Binder design against the transcriptional regulator MraZ

The target was MraZ from Chlorobaculum tepidum.

Target sequence: MPGFIGREQHSVDEKGRLLIPARFRRRFLLQENDPATGAPSRSPVLYVFKADDGSLELYEPSVWSEKEQQLLKLSDFNPDERLLTTMIYARLDQTELDRSGRIALSREMLDHAGIVKDAVIIGANAKMTVWEPLRLERLLSDNASRFAPLANRYI

Starting minibinder sequence: SEEIRRIAEELAKELGSEAAALQYLINVFMKMIDEAEEIGSPEARKLIEELIKLLDEADEEKSKFY

In silico complex, binder last:
Amino acid sequence: MPGFIGREQHSVDEKGRLLIPARFRRRFLLQENDPATGAPSRSPVLYVFKADDGSLELYEPSVWSEKEQQLLKLSDFNPDERLLTTMIYARLDQTELDRSGRIALSREMLDHAGIVKDAVIIGANAKMTVWEPLRLERLLSDNASRFAPLANRYI
Amino acid sequence: SEEIRRIAEELAKELGSEAAALQYLINVFMKMIDEAEEIGSPEARKLIEELIKLLDEADEEKSKFY
Repeated sequence: MPGFIGREQHSVDEKGRLLIPARFRRRFLLQENDPATGAPSRSPVLYVFKADDGSLELYEPSVWSEKEQQLLKLSDFNPDERLLTTMIYARLDQTELDRSGRIALSREMLDHAGIVKDAVIIGANAKMTVWEPLRLERLLSDNASRFAPLANRYI
Repeated sequence: SEEIRRIAEELAKELGSEAAALQYLINVFMKMIDEAEEIGSPEARKLIEELIKLLDEADEEKSKFY
């Protein structure tokens, strides 16, 4: 199944809810009912990570679990790694996808991202990221000259 | 979906663009869903399912402008 690809802008409503693009939601709906049983195979829950760059990262539980396994290996026996794990989990929260396709963003999440009304949702394959539109534009414009060197170095 | 597109084209004449018209429809559908959820009757639940389909159609049409 292809990952989350593309970007769209939606507004946060007065209750702090953000519509997830329909094309991203189809990934969840395809797995919501088990074809063998017809029963829902997965709760529509997303983990929300408050990233250092000011974005919110949205993960399906299975994707976060894989990331978590790698993080837990680093933290078991080293005080610095344990501190890092604590700081990571302090930035982690969860939300539910309601039947209209919206997620609730807490005040803390909105403040972290600087979101007042408009938000951009970007597919990043295994995850989605949520940005305040001007912060995203500023990030991209401030770092435009870095793309070619970075792509050449790591791709 | 053709019906949503036709309505959006008509609204675009007043709202300035098809994307703006589709966003308006999305907002209307979301508000109607919220109101129907407060009612909570079996009839309201059926209406919510129809509104979700319309919301999805409008959202997909809007995606064409990104």

None of these binders was made or assayed; all structures and binding effects are computed predictions.

1. The first candidate changed binder Asp59 to Ser. In helix 3, the aspartate had contacted target Pro21 and Ala22 and formed a salt bridge with Arg25, but lay near the like-charged Glu8. Predicted binding was improved, and this became the working design. Serine kept a hydrogen bond to the target's Ala22 backbone, and packing was gained elsewhere. Relief of charge repulsion probably outweighed the lost salt bridge.

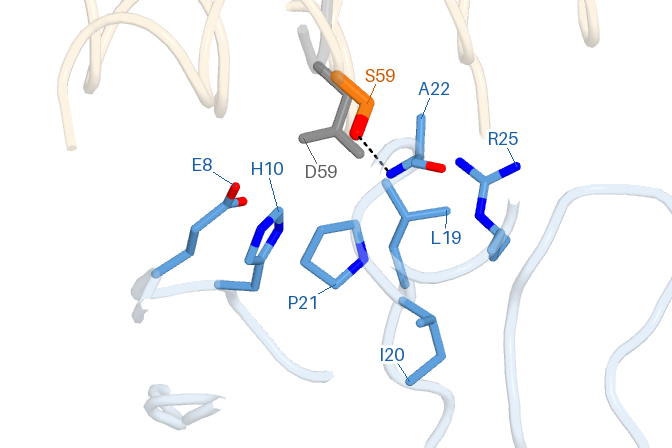
Asp59 to Ser, with the old side chain gray, the new one orange and target residues, including Glu8, Ala22 and Arg25, blue. Dashes in these pictures mark polar contacts in a single prediction; the text follows the consensus of the predictions, so the two can differ.

2. Binder Glu60, which rested against target Ala22 and paired with Arg26, was changed to Ala. The mutation was predicted to diminish binding and was dropped. Alanine only grazed target Ala22, suggesting that the salt bridge had been useful.

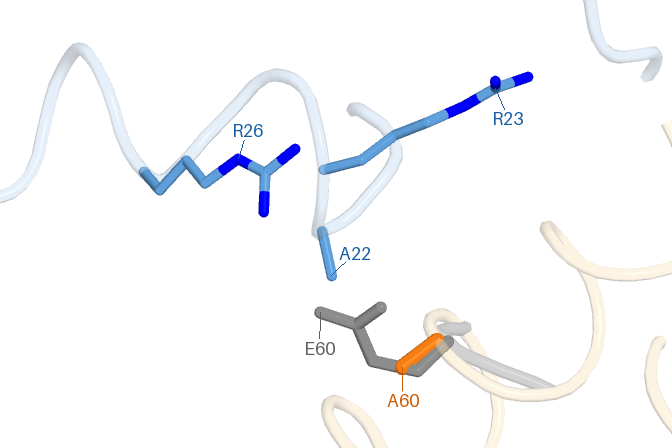
Glu60 to Ala beside target Ala22, Arg23 and Arg26.

3. In binder helix 2, Asp34 to Tyr replaced a carboxylate that bridged target Arg17 and Arg102, close to Asp13. Predicted binding was greatly reduced, so aspartate stayed. The candidate could not be placed reliably on the target. A bulky neutral ring presumably could not substitute for a compact charge between two arginines.

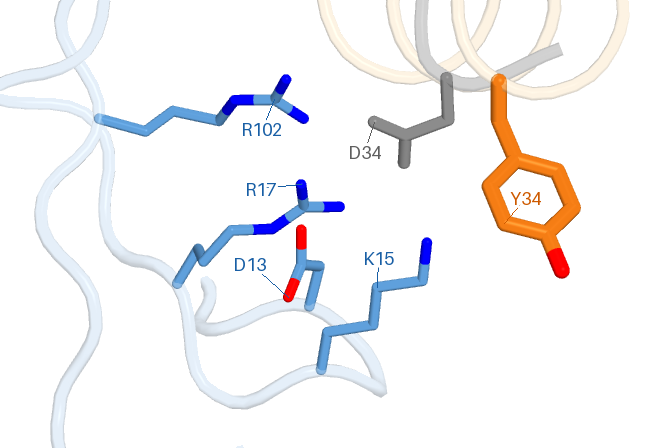
Asp34 to Tyr, overlaid on the earlier pose, with target Asp13, Arg17 and Arg102.

4. Binder Lys31, in marginal contact with target Glu14, became Arg. Predicted binding was essentially unchanged, and lysine was retained. Arginine found no lasting partner, and a new hydrogen bond from binder Ser63 to target Arg23 brought no evident benefit.

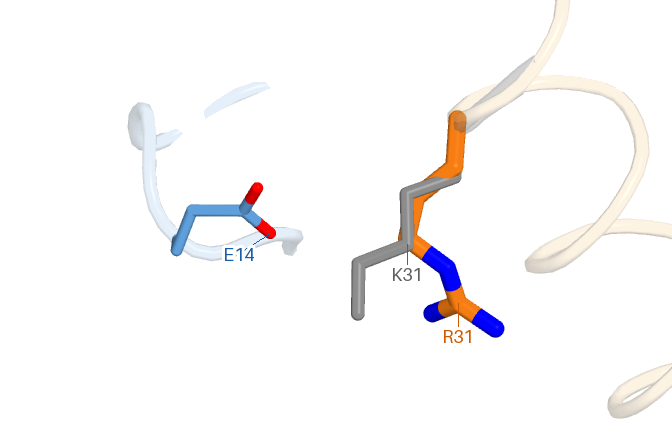
Lys31 to Arg near target Glu14.

5. Tyr66 to Gln altered the binder's terminal residue, which lay against target Arg7 and Glu8 and hydrogen-bonded to the Gln9 backbone. The mutation left predicted binding about the same and was not kept. Of those target contacts, glutamine preserved only Glu8, so the ring appeared dispensable.

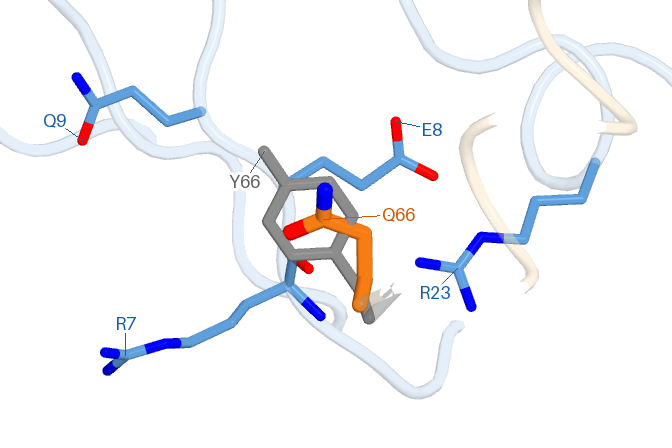
Tyr66 to Gln with target Arg7, Glu8 and Gln9.

6. This candidate combined Gln23 to Glu, Glu37 to Arg and Glu60 to Tyr. Binder Gln23 had hydrogen-bonded to target His10, binder Glu37 had lacked a stable partner, and binder Glu60 had met target Ala22 and Arg26. The set was predicted to diminish binding severely and was discarded. No dependable pose emerged. Losing the Glu60 salt bridge may have contributed, as in candidate 2, but the effects could not be separated.

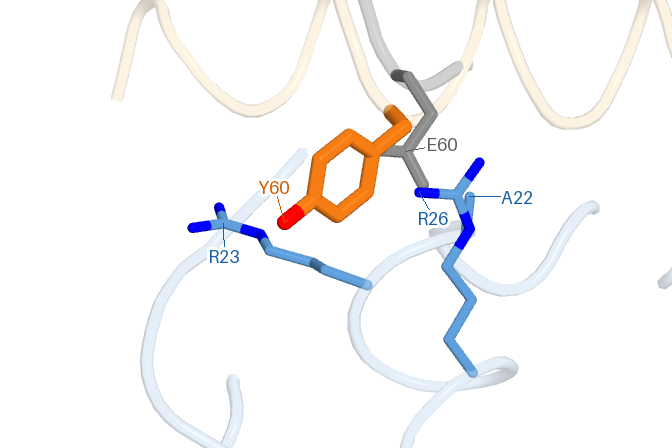
Glu60 to Tyr beside target Ala22, Arg23 and Arg26.

7. Glu49 to Gln, Asp56 to Ala and Tyr66 to Leu entered the binder together. The glutamate had brushed target Arg99, the aspartate had paired with target Arg25, and the tyrosine had lain along target Arg7 to Gln9. Predicted binding was sharply reduced, and none was carried forward. The binder's placement became uncertain. Removal of the Asp56 salt bridge was a plausible cause, though never examined alone.

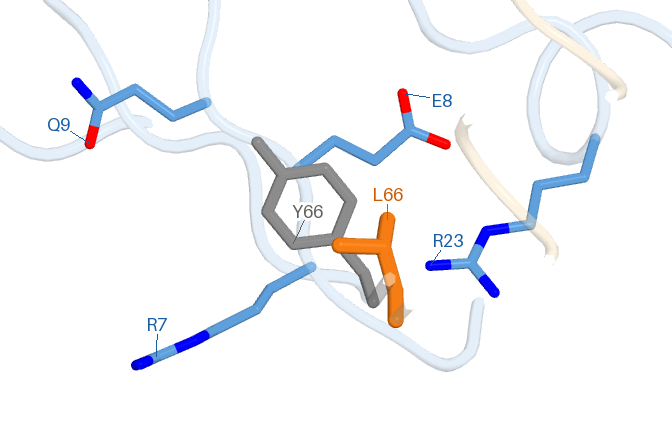
Tyr66 to Leu with target Arg7, Glu8 and Gln9.

8. Binder Ile52, nestled against target Arg99 and Ser100, was mutated to Ser. With predicted binding reduced, the working design kept isoleucine. Serine scarcely reached either residue, suggesting that this target loop needed a larger nonpolar surface against it.

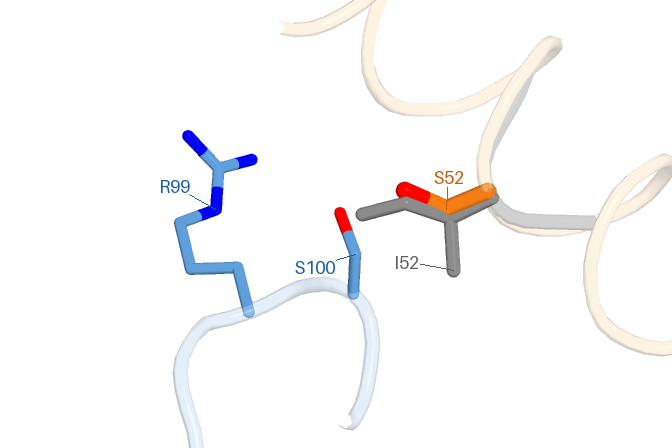
Ile52 to Ser facing target Arg99 and Ser100.

9. Lys62 to Tyr replaced a binder residue that touched target His10 and hydrogen-bonded to the Gln9 backbone. The mutation was predicted to boost binding and joined the working design. Tyrosine kept both interactions and added contact with target Glu8, its ring perhaps covering the strand better than flexible lysine. Among other adjustments, binder Gln23 and Ser63 gained hydrogen bonds to the target, while binder Tyr66 lost its own.

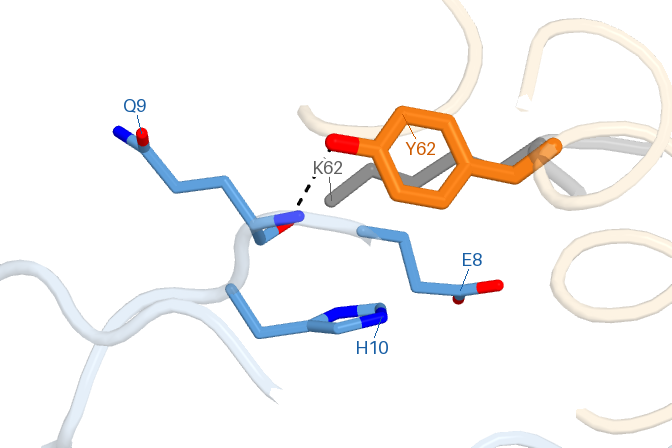
Lys62 to Tyr along target Glu8, Gln9 and His10.

10. The next candidate carried Ile48 to Leu, Leu55 to Glu and Tyr62 to Phe. Binder Ile48 had skimmed target Arg99, binder Leu55 had covered target Leu19 and Ser100, and binder Tyr62 had engaged target Glu8 to His10. Predicted binding was greatly reduced, and the set was rejected. No trustworthy pose was available to explain why. Placing a charge beside target Leu19 may have been costly, although the missing tyrosine hydroxyl could also have mattered.

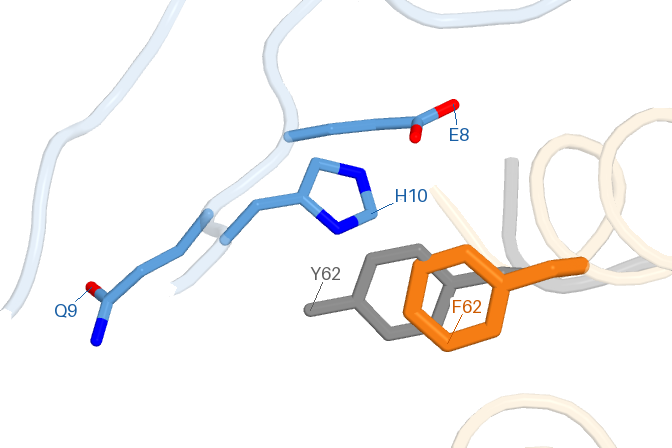
Tyr62 to Phe along target Glu8, Gln9 and His10.

11. Glu60 to Phe, Ser63 to Trp and Tyr66 to Ile were tried jointly. The binder's glutamate had paired with target Arg26, its serine had hydrogen-bonded to target Glu8 and Arg23, and its tyrosine had touched target Arg7 and Glu8. Together they were predicted to diminish binding strongly and were set aside. Phenylalanine lay against target Ala22, Arg23 and Arg26, tryptophan against Arg23, and isoleucine against Glu8. Nonpolar contact apparently failed to repay the lost salt bridge and hydrogen bonds on this charged surface.

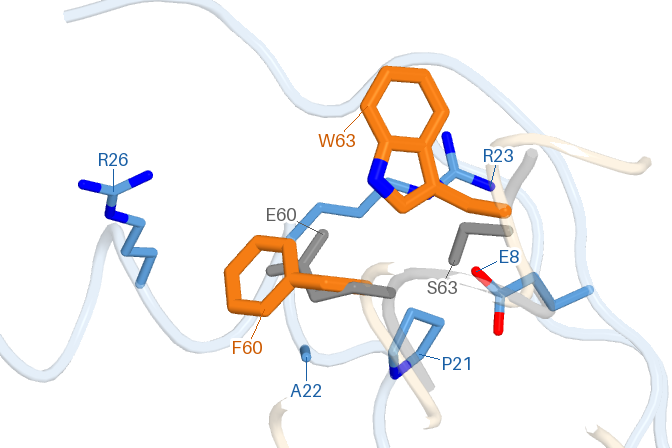
Glu60 to Phe and Ser63 to Trp with target Glu8, Ala22, Arg23 and Arg26.

12. Binder Ile48, at the fringe of target Arg99, became Met. There was no appreciable change in predicted binding, and the working design stood. Methionine's contact was equally faint, although binder Ile33 now reached target Ser100.

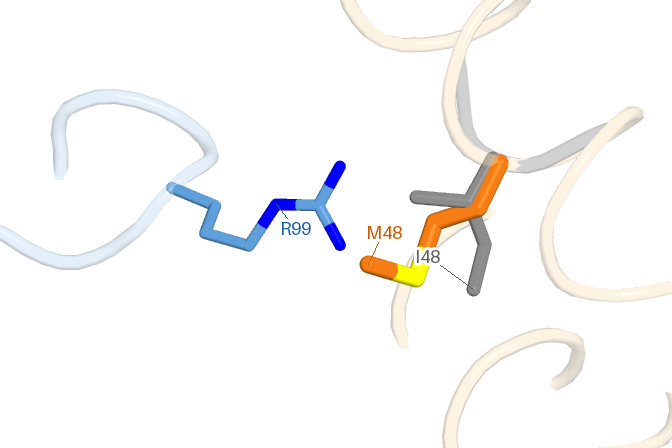
Ile48 to Met near target Arg99.

13. Tyr24 to Phe removed a hydroxyl from a binder helix 2 residue with no persistent target contact. Predicted binding was effectively unchanged, so tyrosine remained. Phenylalanine also stayed clear of the target, which probably explained the indifference.

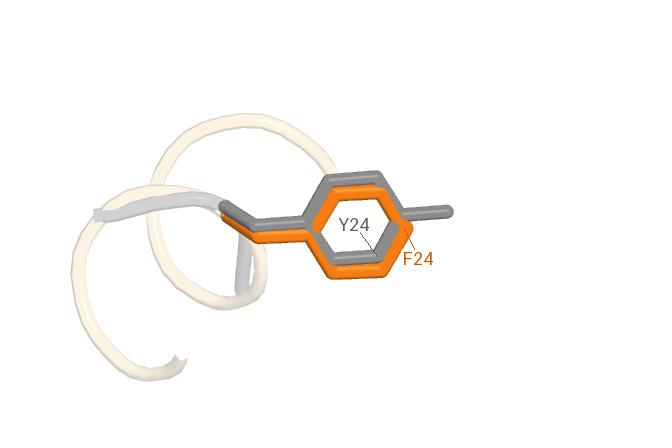
Tyr24 to Phe, with no target residue near enough to draw.

14. Ile26 to Phe and Met30 to Phe were combined with Ile48 to Met. Binder Ile26 had only grazed target His10 and Leu19, binder Met30 had contacted target Leu19 and Arg102, and binder Ile48 had brushed target Arg99. Predicted binding was improved, and all three entered the working design. Binder Phe26 settled against target His10 and Leu19, and binder Phe30 kept methionine's partners. Elsewhere, binder Glu49 gained a salt bridge to target Arg99, while binder Leu55 lost contact with target Leu19. Since Met48 remained peripheral and had been neutral alone, fuller packing by one or both rings was the likelier cause.

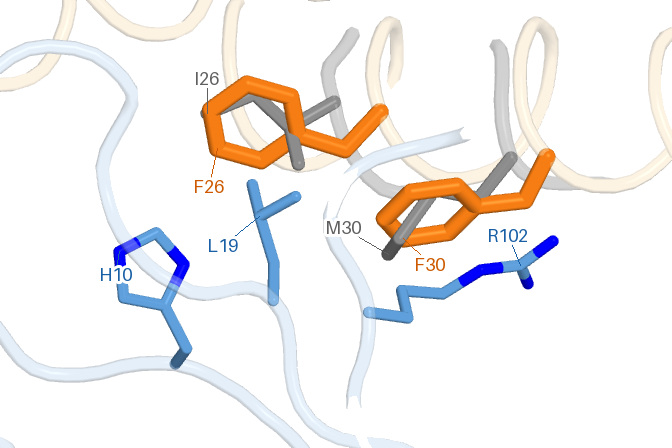
Ile26 to Phe and Met30 to Phe around target His10, Leu19 and Arg102.

15. Glu49 to Arg reversed the charge of the binder residue now paired with target Arg99. Predicted binding held roughly steady, and the mutation was not adopted. Arginine made no sustained target contact, while binder Met48 closed against target Arg99. The salt bridge thus seemed expendable.

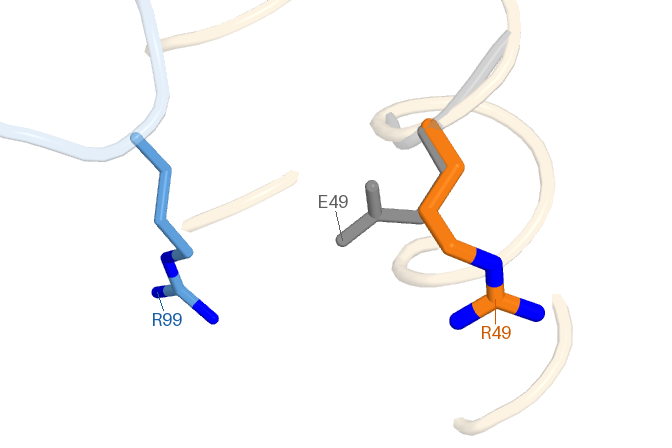
Glu49 to Arg near target Arg99.

16. Binder Glu49, still paired with target Arg99, was changed to Pro. This was predicted to diminish binding greatly, and glutamate was kept. Proline had no stable target contact, the pose moved, and binder Ser59 and Ser63 lost interactions with target Ala22 and Arg23, respectively. Because arginine had removed the same salt bridge harmlessly, the likely cause was distortion of helix 3 by proline, which lacks a backbone amide hydrogen.

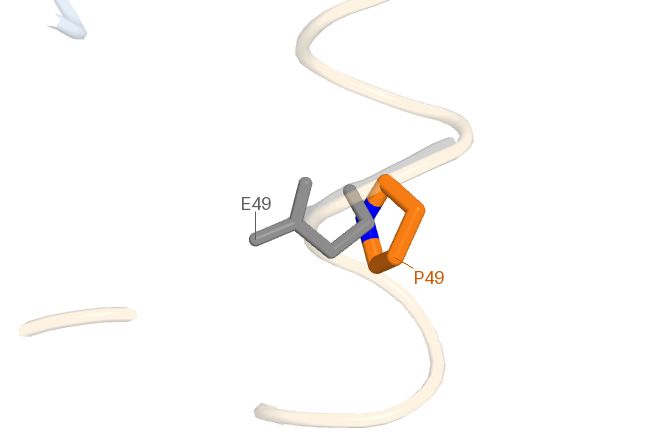
Glu49 to Pro, with the earlier binder overlaid on the new pose and no target residue near enough to draw.

The best design was candidate 14, carrying Ile26 to Phe, Met30 to Phe, Ile48 to Met, Asp59 to Ser and Lys62 to Tyr. Its predicted binding was greatly improved over the start, and its interface was modelled with confidence.

Final sequence: SEEIRRIAEELAKELGSEAAALQYLFNVFFKMIDEAEEIGSPEARKLMEELIKLLDEASEEYSKFY

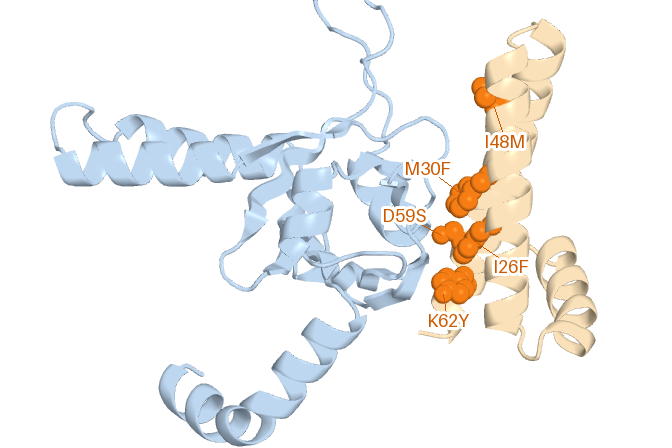
The final complex, with the target pale blue, the binder pale orange and side chains that differ from the start as orange spheres.

The predictions favored a binder that combined nonpolar packing with acidic partners for the target's arginines. Aromatic rings at binder positions 26 and 30, assessed together, suited target His10, Leu19 and Arg102. Binder Tyr62 suited the target strand around Gln9, and binder Ile52 and Leu55 supplied hydrophobic bulk at the target loop around Ser100. Carboxylates were favored at binder position 34, facing target Arg17 and Arg102, at 60, facing target Arg26, and less certainly at 56, facing target Arg25. Small polar serines fitted binder position 59 and probably 63, whereas positions 24, 31, 48, 49 and 66 each tolerated a substitution.

The predictions argued against an acid at binder position 59, a small polar residue at 52, loss of the charge at 34 or 60, and proline within helix 3. Evidence from combined mutations also cautioned against a charge at 55 and large rings at 60 and 63.